User: The site on this bacterial target, a putative 4-hydroxy-4-methyl-2-oxoglutarate aldolase, mixes acidic side chains with leucines and histidines on helices, beside a loop carrying arginines. How can a nanobody satisfy the charged groups while covering the greasy ones?

Target: MSGLNWGPDADARLAAIREDLAGVSTASACQLLIHLGWRNAHLLGLRPLQPLGRGVRLVGRARTCQYLMRRGPEGGHDPERRRTSAEIVLIEAIEPGDIFCVDALGVTTAGIIGDILTARLGARGAVAAIINGAVRDAPYIKEIGLPVLAATTHPSHSGRDLVAVDYDQPINMAGAQVLPGDIILADDEGALAMPLDLAEYVAEHGPLKERLEEWIRAKITAGGSIHDYYPPTPEKVAEYEHETDGRSGHARP

Starting nanobody: QVQLVESGGGLVQPGGSLRLSCAASGRNFDLYDINWVRQPPGKGLEWVSGITHNGASKTYADSVEGRFTIIRDNDKKMVYLQMTSLKTEDTAVYYCAKGGLIGGLGLLDYEGQGTQVTVSS

This is the structural model for those sequences.
């Protein structure tokens, strides 16, 4: 198994790209990943409980938790067993910059986290929580201010229907494979998960792609043809480069 | 990130051959499409050739098609431009550039000093 993105080197690499990566929409990032043959990166159907805002993007390191349907009494109502349950162990291990990612199997008849666990995630420095399932106490979660992406809300406690069984293992987040240490990029269209190497690629090319597409949009709005501008013909690439001082990207003195 | 250094330029007679090298350092070279661009004396940059990150697709400007061959070796972190049947019009500083570009989408990113190719009798 190729190495997971852990440790001081991975932390330094993420810190180096965080600002640039936050400048890239999930749509642009998805397109860049598709160029590399990377598919199914989008966590389907998971949205912020309230809008993040135009241009606001979340960047963090995935910490993963797996739930299954409960089938027996193990641990669900015993306080001592609850202290060692996978979600509690993981929440208490969250570090600043982490994103708490839960596969609750898309089961929306139980809230996976409510206001108390959300508050603890915030106190630990989490960037966000992403729940493939439902959450509860949504008005209080919104007051806490930690971004939470989920399929929906539901007032019921998770412990009656679901049990957390493992943490920091590969999980399926609504059609996307998410490994612990993957980089999450999220905005109001949802979330993407990618390895750190690909996050570096996206951070390098994504801001340039955003600028080029902004220029293309202006030309189309002014009456330019899709045939000329999307993708731009060689003549239109030259036009763009002339308008941006003759060079693409990073020139050295 | 990937950093690129060009080499292999020189003085050559018309009809001659030359092989340019682009040596990569840093992480993830095999994720990047690589392109050759050139700057003739007193003129702007001109795209020459490109190769995808996995080597599956190679493209050439009309002016060099049939004469130049782009080659990559991801194990050695190298891209080459094999130039044959050189013309005086090929005189330029040649740069290799990183890009996430496919055709005309996106922008080329180059950081090296380039390598001078001079074709004259």
């Amino acid at each position: 198994m190729s190495g997971l993105n852990w440790g001081p080197d991975a932390d330094a690499r993420l810190a180096a790209i965080r600002e640039d990566l936050a400048g890239v929409s999930t749509a642009s990032a998805c397109q860049l990943l598709i160029h590399l043959g990377w598919r199914n990166a989008h966590l389907l159907g998971l949205r912020p409980l309230q809008p993040l805002g135009r241009g606001v993007r979340l960047v963090g390191r995935a910490r993963t938790c797996q739930y299954l349907m409960r089938r027996g009494p193990e641990g669900g109502h015993d306080p001592e067993r609850r202290r060692t349950s996978a979600e509690i162990v993981l929440i208490e291990a969250i570090e600043p910059g982490d994103i708490f990612c839960v596969d609750a199997l898309g089961v929306t008849t139980a809230g996976i986290i409510g206001d108390i666990l959300t508050a603890r995630l915030g106190a630990r420095g989490a960037v966000a929580a992403i729940i493939n399932g439902a959450v509860r106490d949504a008005p209080y979660i919104k007051e806490i201010g930690l971004p939470v992406l989920a399929a929906t809300t539901h007032p019921s406690h998770s412990g009656r229907d679901l049990v957390a069984v493992d943490y920091d293992q590969p999980i399926n987040m609504a059609g996307a494979q998410v490994l612990p240490g993957d980089i999450i990029l999220a905005d109001d269209e949802g979330a993407l998960a990618m390895p750190l190497d690909l996050a570096e690629y996206v951070a390098e090319h994504g801001p340039l792609k955003e600028r080029l597409e902004e220029w293309i949009r202006a030309k189309i709005t002014a009456g330019g043809s899709i045939h000329d501008y999307y993708p731009p013909t060689p003549e239109k690439v030259a036009e763009y480069e002339h308008e941006t001082d003759g060079r693409s990207g990073h020139a050295r003195p | 990130q990937v950093q690129l250094v060009e080499s292999g330029g020189g003085l050559v007679q018309p009809g001659g051959s030359l092989r340019l090298s682009c040596a990569a350092s840093g992480r993830n070279f095999d994720l990047y499409d690589i392109n050759w661009v050139r700057q003739p004396p007193g003129k702007g940059l001109e795209w020459v050739s490109g190769i995808t990150h996995n080597g599956a697709s190679k493209t050439y400007a009309d002016s060099v098609e049939g004469r130049f061959t782009i080659i990559r070796d991801n194990d050695k972190k190298m891209v080459y431009l094999q130039m044959t049947s050189l013309k005086t019009e090929d005189t330029a500083v040649y740069y290799c550039a990183k890009g996430g570009l496919i055709g005309g989408l996106g922008l080329l990113d180059y950081e090296g000093q380039g390598t001078q190719v001079t074709v004259s009798s």

Reply: A ranked series of mutants offers clues, each compared with the best design so far. The structures and binding effects are plausible, but all are computed and none measured. Numbering runs sequentially along each chain and follows no antibody scheme.

User: What is the expected binding outcome of G100I in the binder?

Reply: Probably improved binding, so it is carried forward. Neither glycine nor isoleucine holds a steady target contact here, but binder N28 gains a hydrogen bond to target D197, and binder L101 settles against target H35. Replacing flexible glycine may help by steadying the loop.

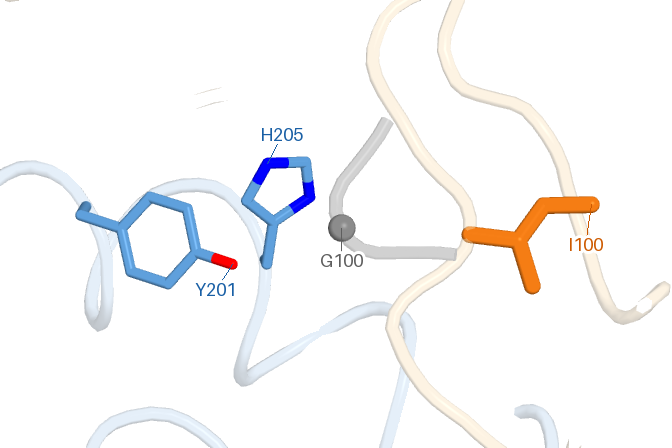
G100I near target Y201 and H205, with the old residue gray, the new side chain orange and target residues blue. Here and below, any dashes link polar atoms that lie close in one sampled model; the text goes by what most predictions agree on, which may be fewer bonds.

User: True or false: R27V with Y32H strengthens binding.

Reply: False; predicted binding gets weaker. Valine loses the arginine's salt bridge to target E200 and its contact with the like-charged target R13. Histidine still lies against target Y201, E204 and H205, but lacks the tyrosine's hydrogen bond to E204. Binder N28 also lets go of target D197. The lost polar bonds probably matter, though either substitution could be responsible.

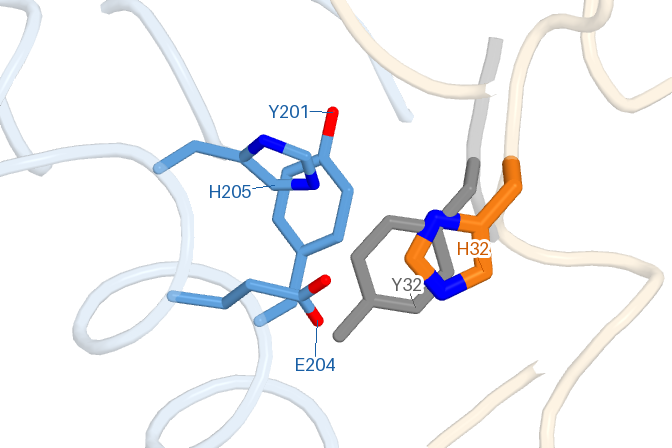
Y32H with target Y201, E204 and H205.

User: If D33H were made, would binding suffer?

Reply: Yes, it is predicted to suffer greatly. The aspartate touches and hydrogen-bonds to target H35, whereas the mutant cannot be placed reliably on the target. A bulkier ring may be a poor replacement for that small hydrogen-bond acceptor.

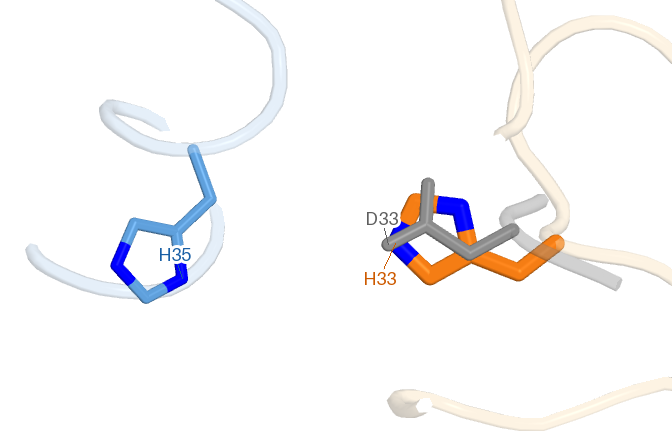
D33H with target H35.

User: Where does the mutant with K98H and L107T stand relative to the best design so far?

Reply: Behind it in predicted binding. Binder K98 loses its salt bridge to target E204, which histidine only grazes. Binder L107 covers target L208 and L212, while the smaller, polar threonine just skims L208, R247 and G249. The binder also shifts, so the cost cannot be pinned on one contact.

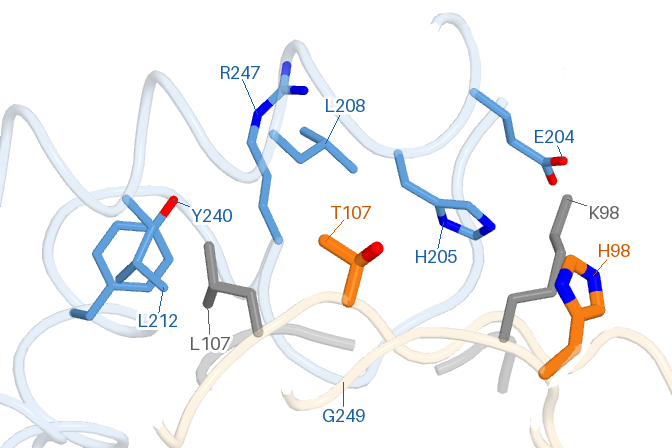
K98H and L107T with target E204, H205, L208, L212, R247 and G249.

User: Assuming the D33L mutant were built, would it beat the best design so far?

Reply: Probably not; it is expected to fall far short. No dependable binding arrangement emerges. Leucine is near aspartate in size but its side chain cannot hydrogen-bond to target H35. Together with D33H, this suggests that the carboxylate itself matters.

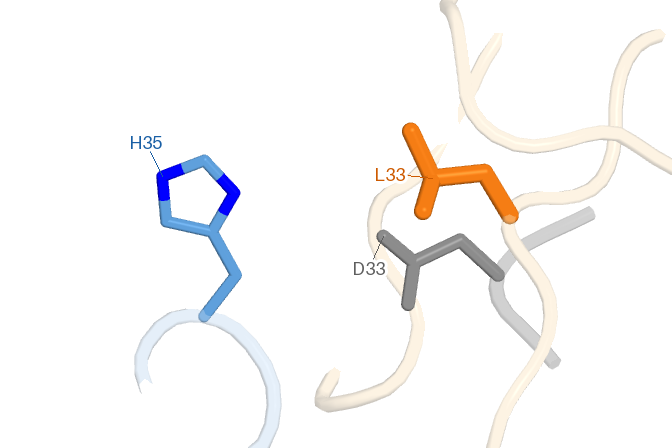
D33L with target H35.

User: What is the expected outcome of R27N with Y32I?

Reply: Probably much diminished binding. The mutant's placement is too uncertain to describe new contacts. Asparagine lacks the charge for a salt bridge to target E200, and isoleucine lacks a donor for target E204, so both may contribute.

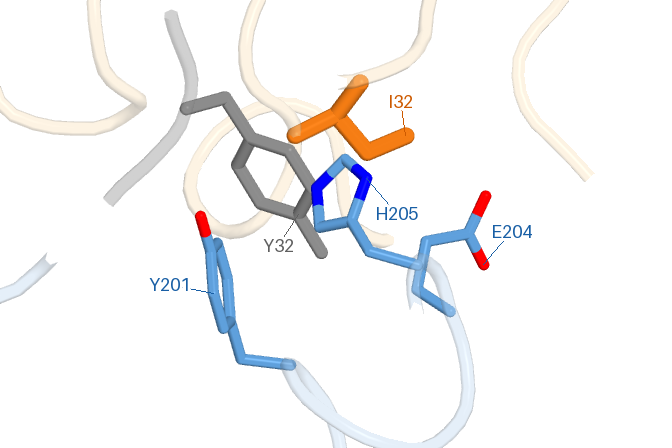
Y32I with target Y201, E204 and H205.

User: True or false: L101A with G106V strengthens binding.

Reply: True, predicted binding improves, and both join G100I. Alanine gives up most of the leucine's contact with target H35. Valine, replacing a glycine with no lasting partner, rests against target A251 and forms a backbone-to-backbone hydrogen bond with it. Binder W47 reaches A251 too. Engaging this target loop may outweigh the loss, though neither substitution is tested alone.

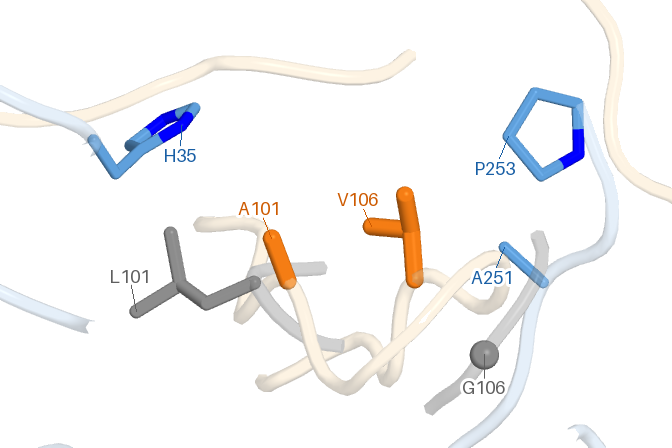
L101A and G106V with target H35, A251 and P253, the old binder overlaid on the new pose.

User: If I102G and L105I were made, would binding suffer?

Reply: Yes, modelled binding suffers. Glycine removes the side chain lying against target K209 and L212. At binder position 105, isoleucine keeps target L212 but trades P232 and V237 for E213, and binder W47 loses target A251. Reduced nonpolar contact is a plausible cause, but this pair cannot show which change is to blame.

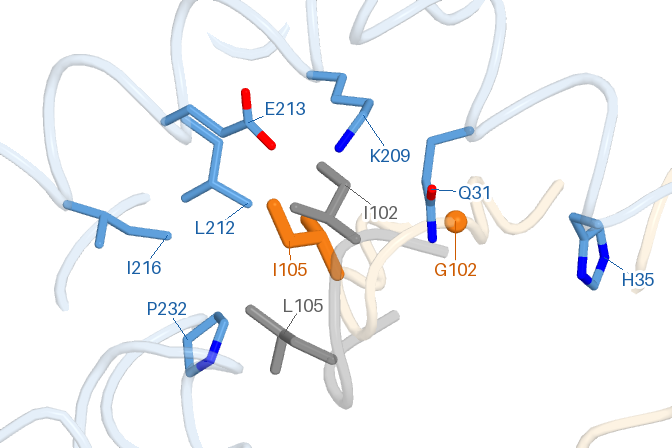
I102G and L105I with target Q31, K209, L212, E213 and P232, the old binder overlaid on the new pose.

User: Where does I100L with G104D stand against the best design so far?

Reply: About level in predicted binding, so neither is kept. Binder I100 by now touches target H205 and L208, while leucine touches target L32 and H205. Aspartate, replacing a loosely engaged glycine, meets target P234 and makes a backbone hydrogen bond with R252, but binder I102 loses target K209. Gains and losses may cancel.

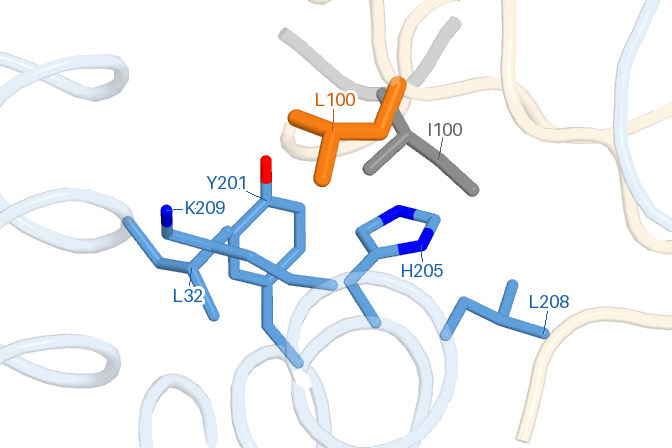
I100L with target L32, Y201, H205, L208 and K209.

User: Assuming a mutant with I102G and Y110E were built, would it beat the best design so far?

Reply: Most likely, yes; predicted binding improves, and both are carried forward. Glycine gives up target K209 and L212, and binder position 110 has no steady partner before or after, so their own contacts do not explain the gain. Elsewhere, binder I100 gains target H35, binder L107 gains target E204 and H205, and binder D109 no longer sits near the like-charged E204. The loop may be settling more favorably.

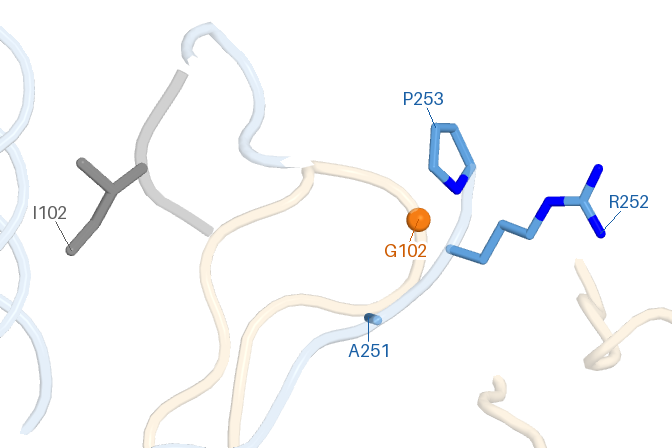
I102G with target A251, R252 and P253, the old binder overlaid on the new pose.

User: What binding outcome is expected from Y32V with D109Y?

Reply: Probably a large drop. Valine loses the tyrosine's hydrogen bond to target E204 and its contacts with Y201 and H205. Binder D109 only brushes target R247, and its replacement finds no steady partner. The binder shifts, and its N28 loses the bond to target D197. Losing binder Y32 seems the likelier cause, but that is not isolated.

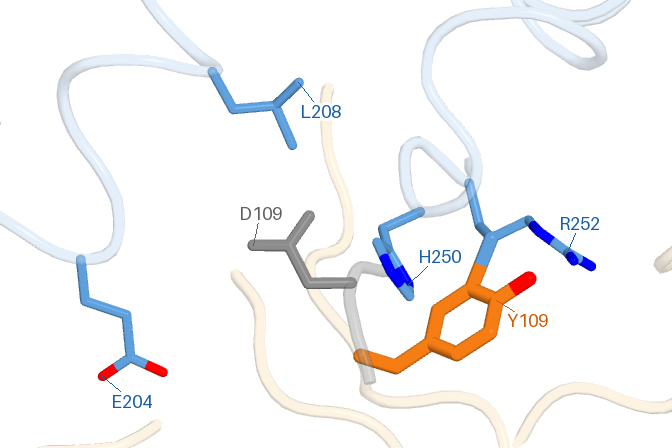
D109Y with target E204, L208, H250 and R252.

User: True or false: Y32R with T59L strengthens binding.

Reply: False; predicted binding is essentially unchanged, and the pair is set aside. Arginine loses target H205 but still lies against Y201, and replaces the hydrogen bond to E204 with a salt bridge. Binder position 59 loses only a faint touch on target R252. This suggests that binder position 32 needs a polar bond to E204 more than an aromatic ring.

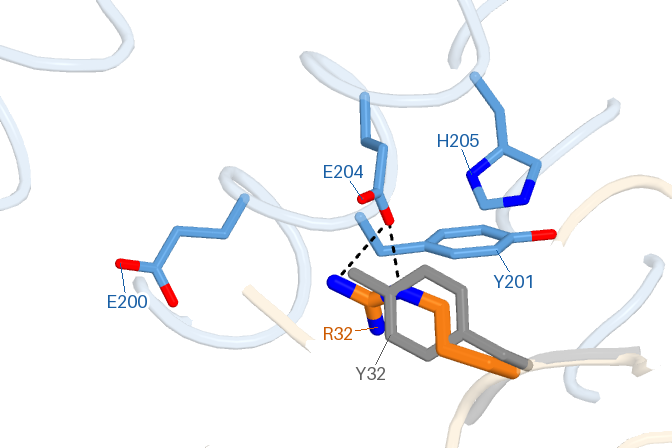
Y32R with target E200, Y201, E204 and H205.

User: If A101V and G104D were made, would binding suffer?

Reply: No, it is expected to hold steady, and neither is adopted. Valine adds only a glancing contact with target H35. Binder position 104 goes from skimming target H250 and A251 to resting against L212 and P232, but brings a negative charge near E213. That repulsion, and binder L107 leaving target E204 and H205, may offset the added contact.

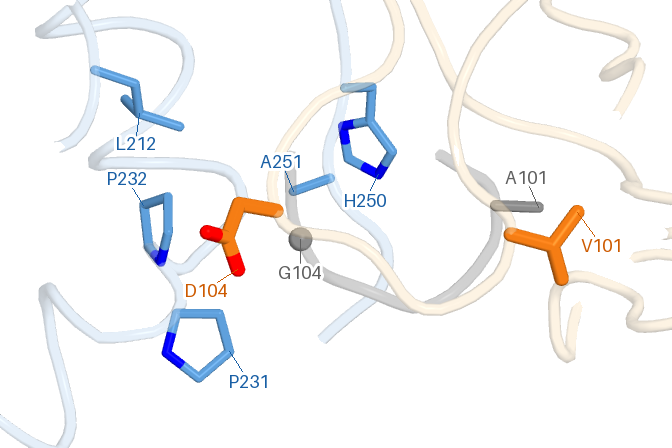
A101V and G104D with target L212, P231, P232, H250 and A251.

User: Where does L105I alone stand relative to the best design so far?

Reply: Behind it in computed binding, so leucine stays. Isoleucine keeps target L212 and adds L208, and binder G99 gains a backbone hydrogen bond to target H205. However, binder I100 loses target H35 and binder L107 loses H205. Branching next to the backbone may disturb the loop, which would also fit the earlier mutant containing L105I.

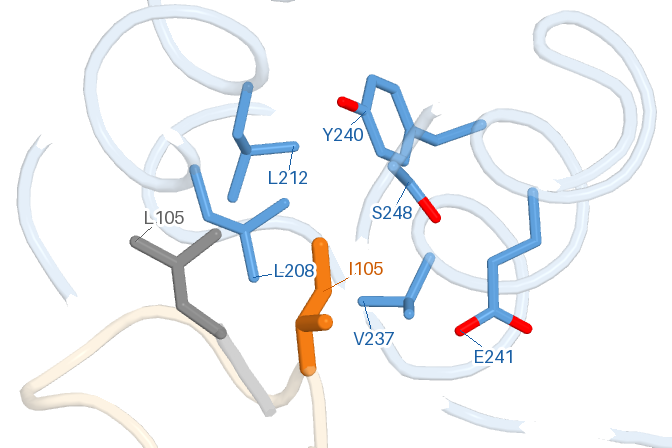
L105I with target L208, L212, V237, Y240, E241 and S248, the old binder overlaid on the new pose.

User: Which design is best overall?

Reply: The one carrying G100I, L101A, I102G, G106V and Y110E. Its predicted binding is far better than the starting design's, and its interface is modelled with confidence.

Its sequence: QVQLVESGGGLVQPGGSLRLSCAASGRNFDLYDINWVRQPPGKGLEWVSGITHNGASKTYADSVEGRFTIIRDNDKKMVYLQMTSLKTEDTAVYYCAKGIAGGGLVLLDEEGQGTQVTVSS

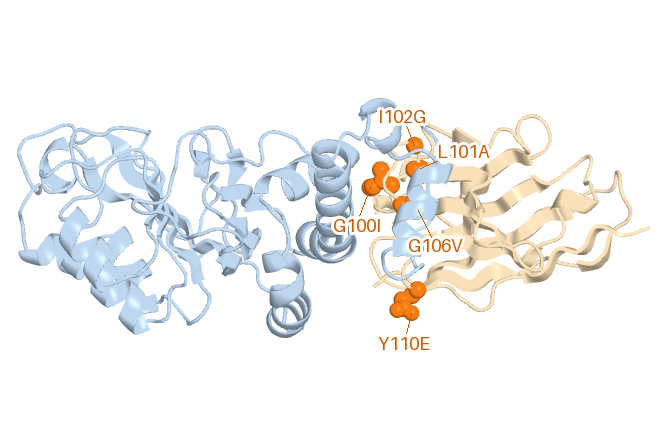
The whole final complex, with the target pale blue, the binder pale orange and side chains that differ from the start as orange spheres.

User: What does this target want from a binder?

Reply: The predictions favor polar partners for its acidic helix: binder R27 for target E200, binder N28 for target D197, and binder K98 plus tyrosine or arginine at 32 for target E204. They strongly favor keeping binder D33 opposite target H35.

They also favor nonpolar side chains along the binder's long loop: I100 against target L32, H35 and H205, leucines at 105 and 107 against target L212 and L208, and V106 beside the target loop that binder W47 also touches. Binder A101, G102, V106 and E110 are supported only as members of pairs.

The predictions argue against histidine or leucine at binder position 33, isoleucine at 105, and combinations that strip away the polar bonds to target E200 and E204.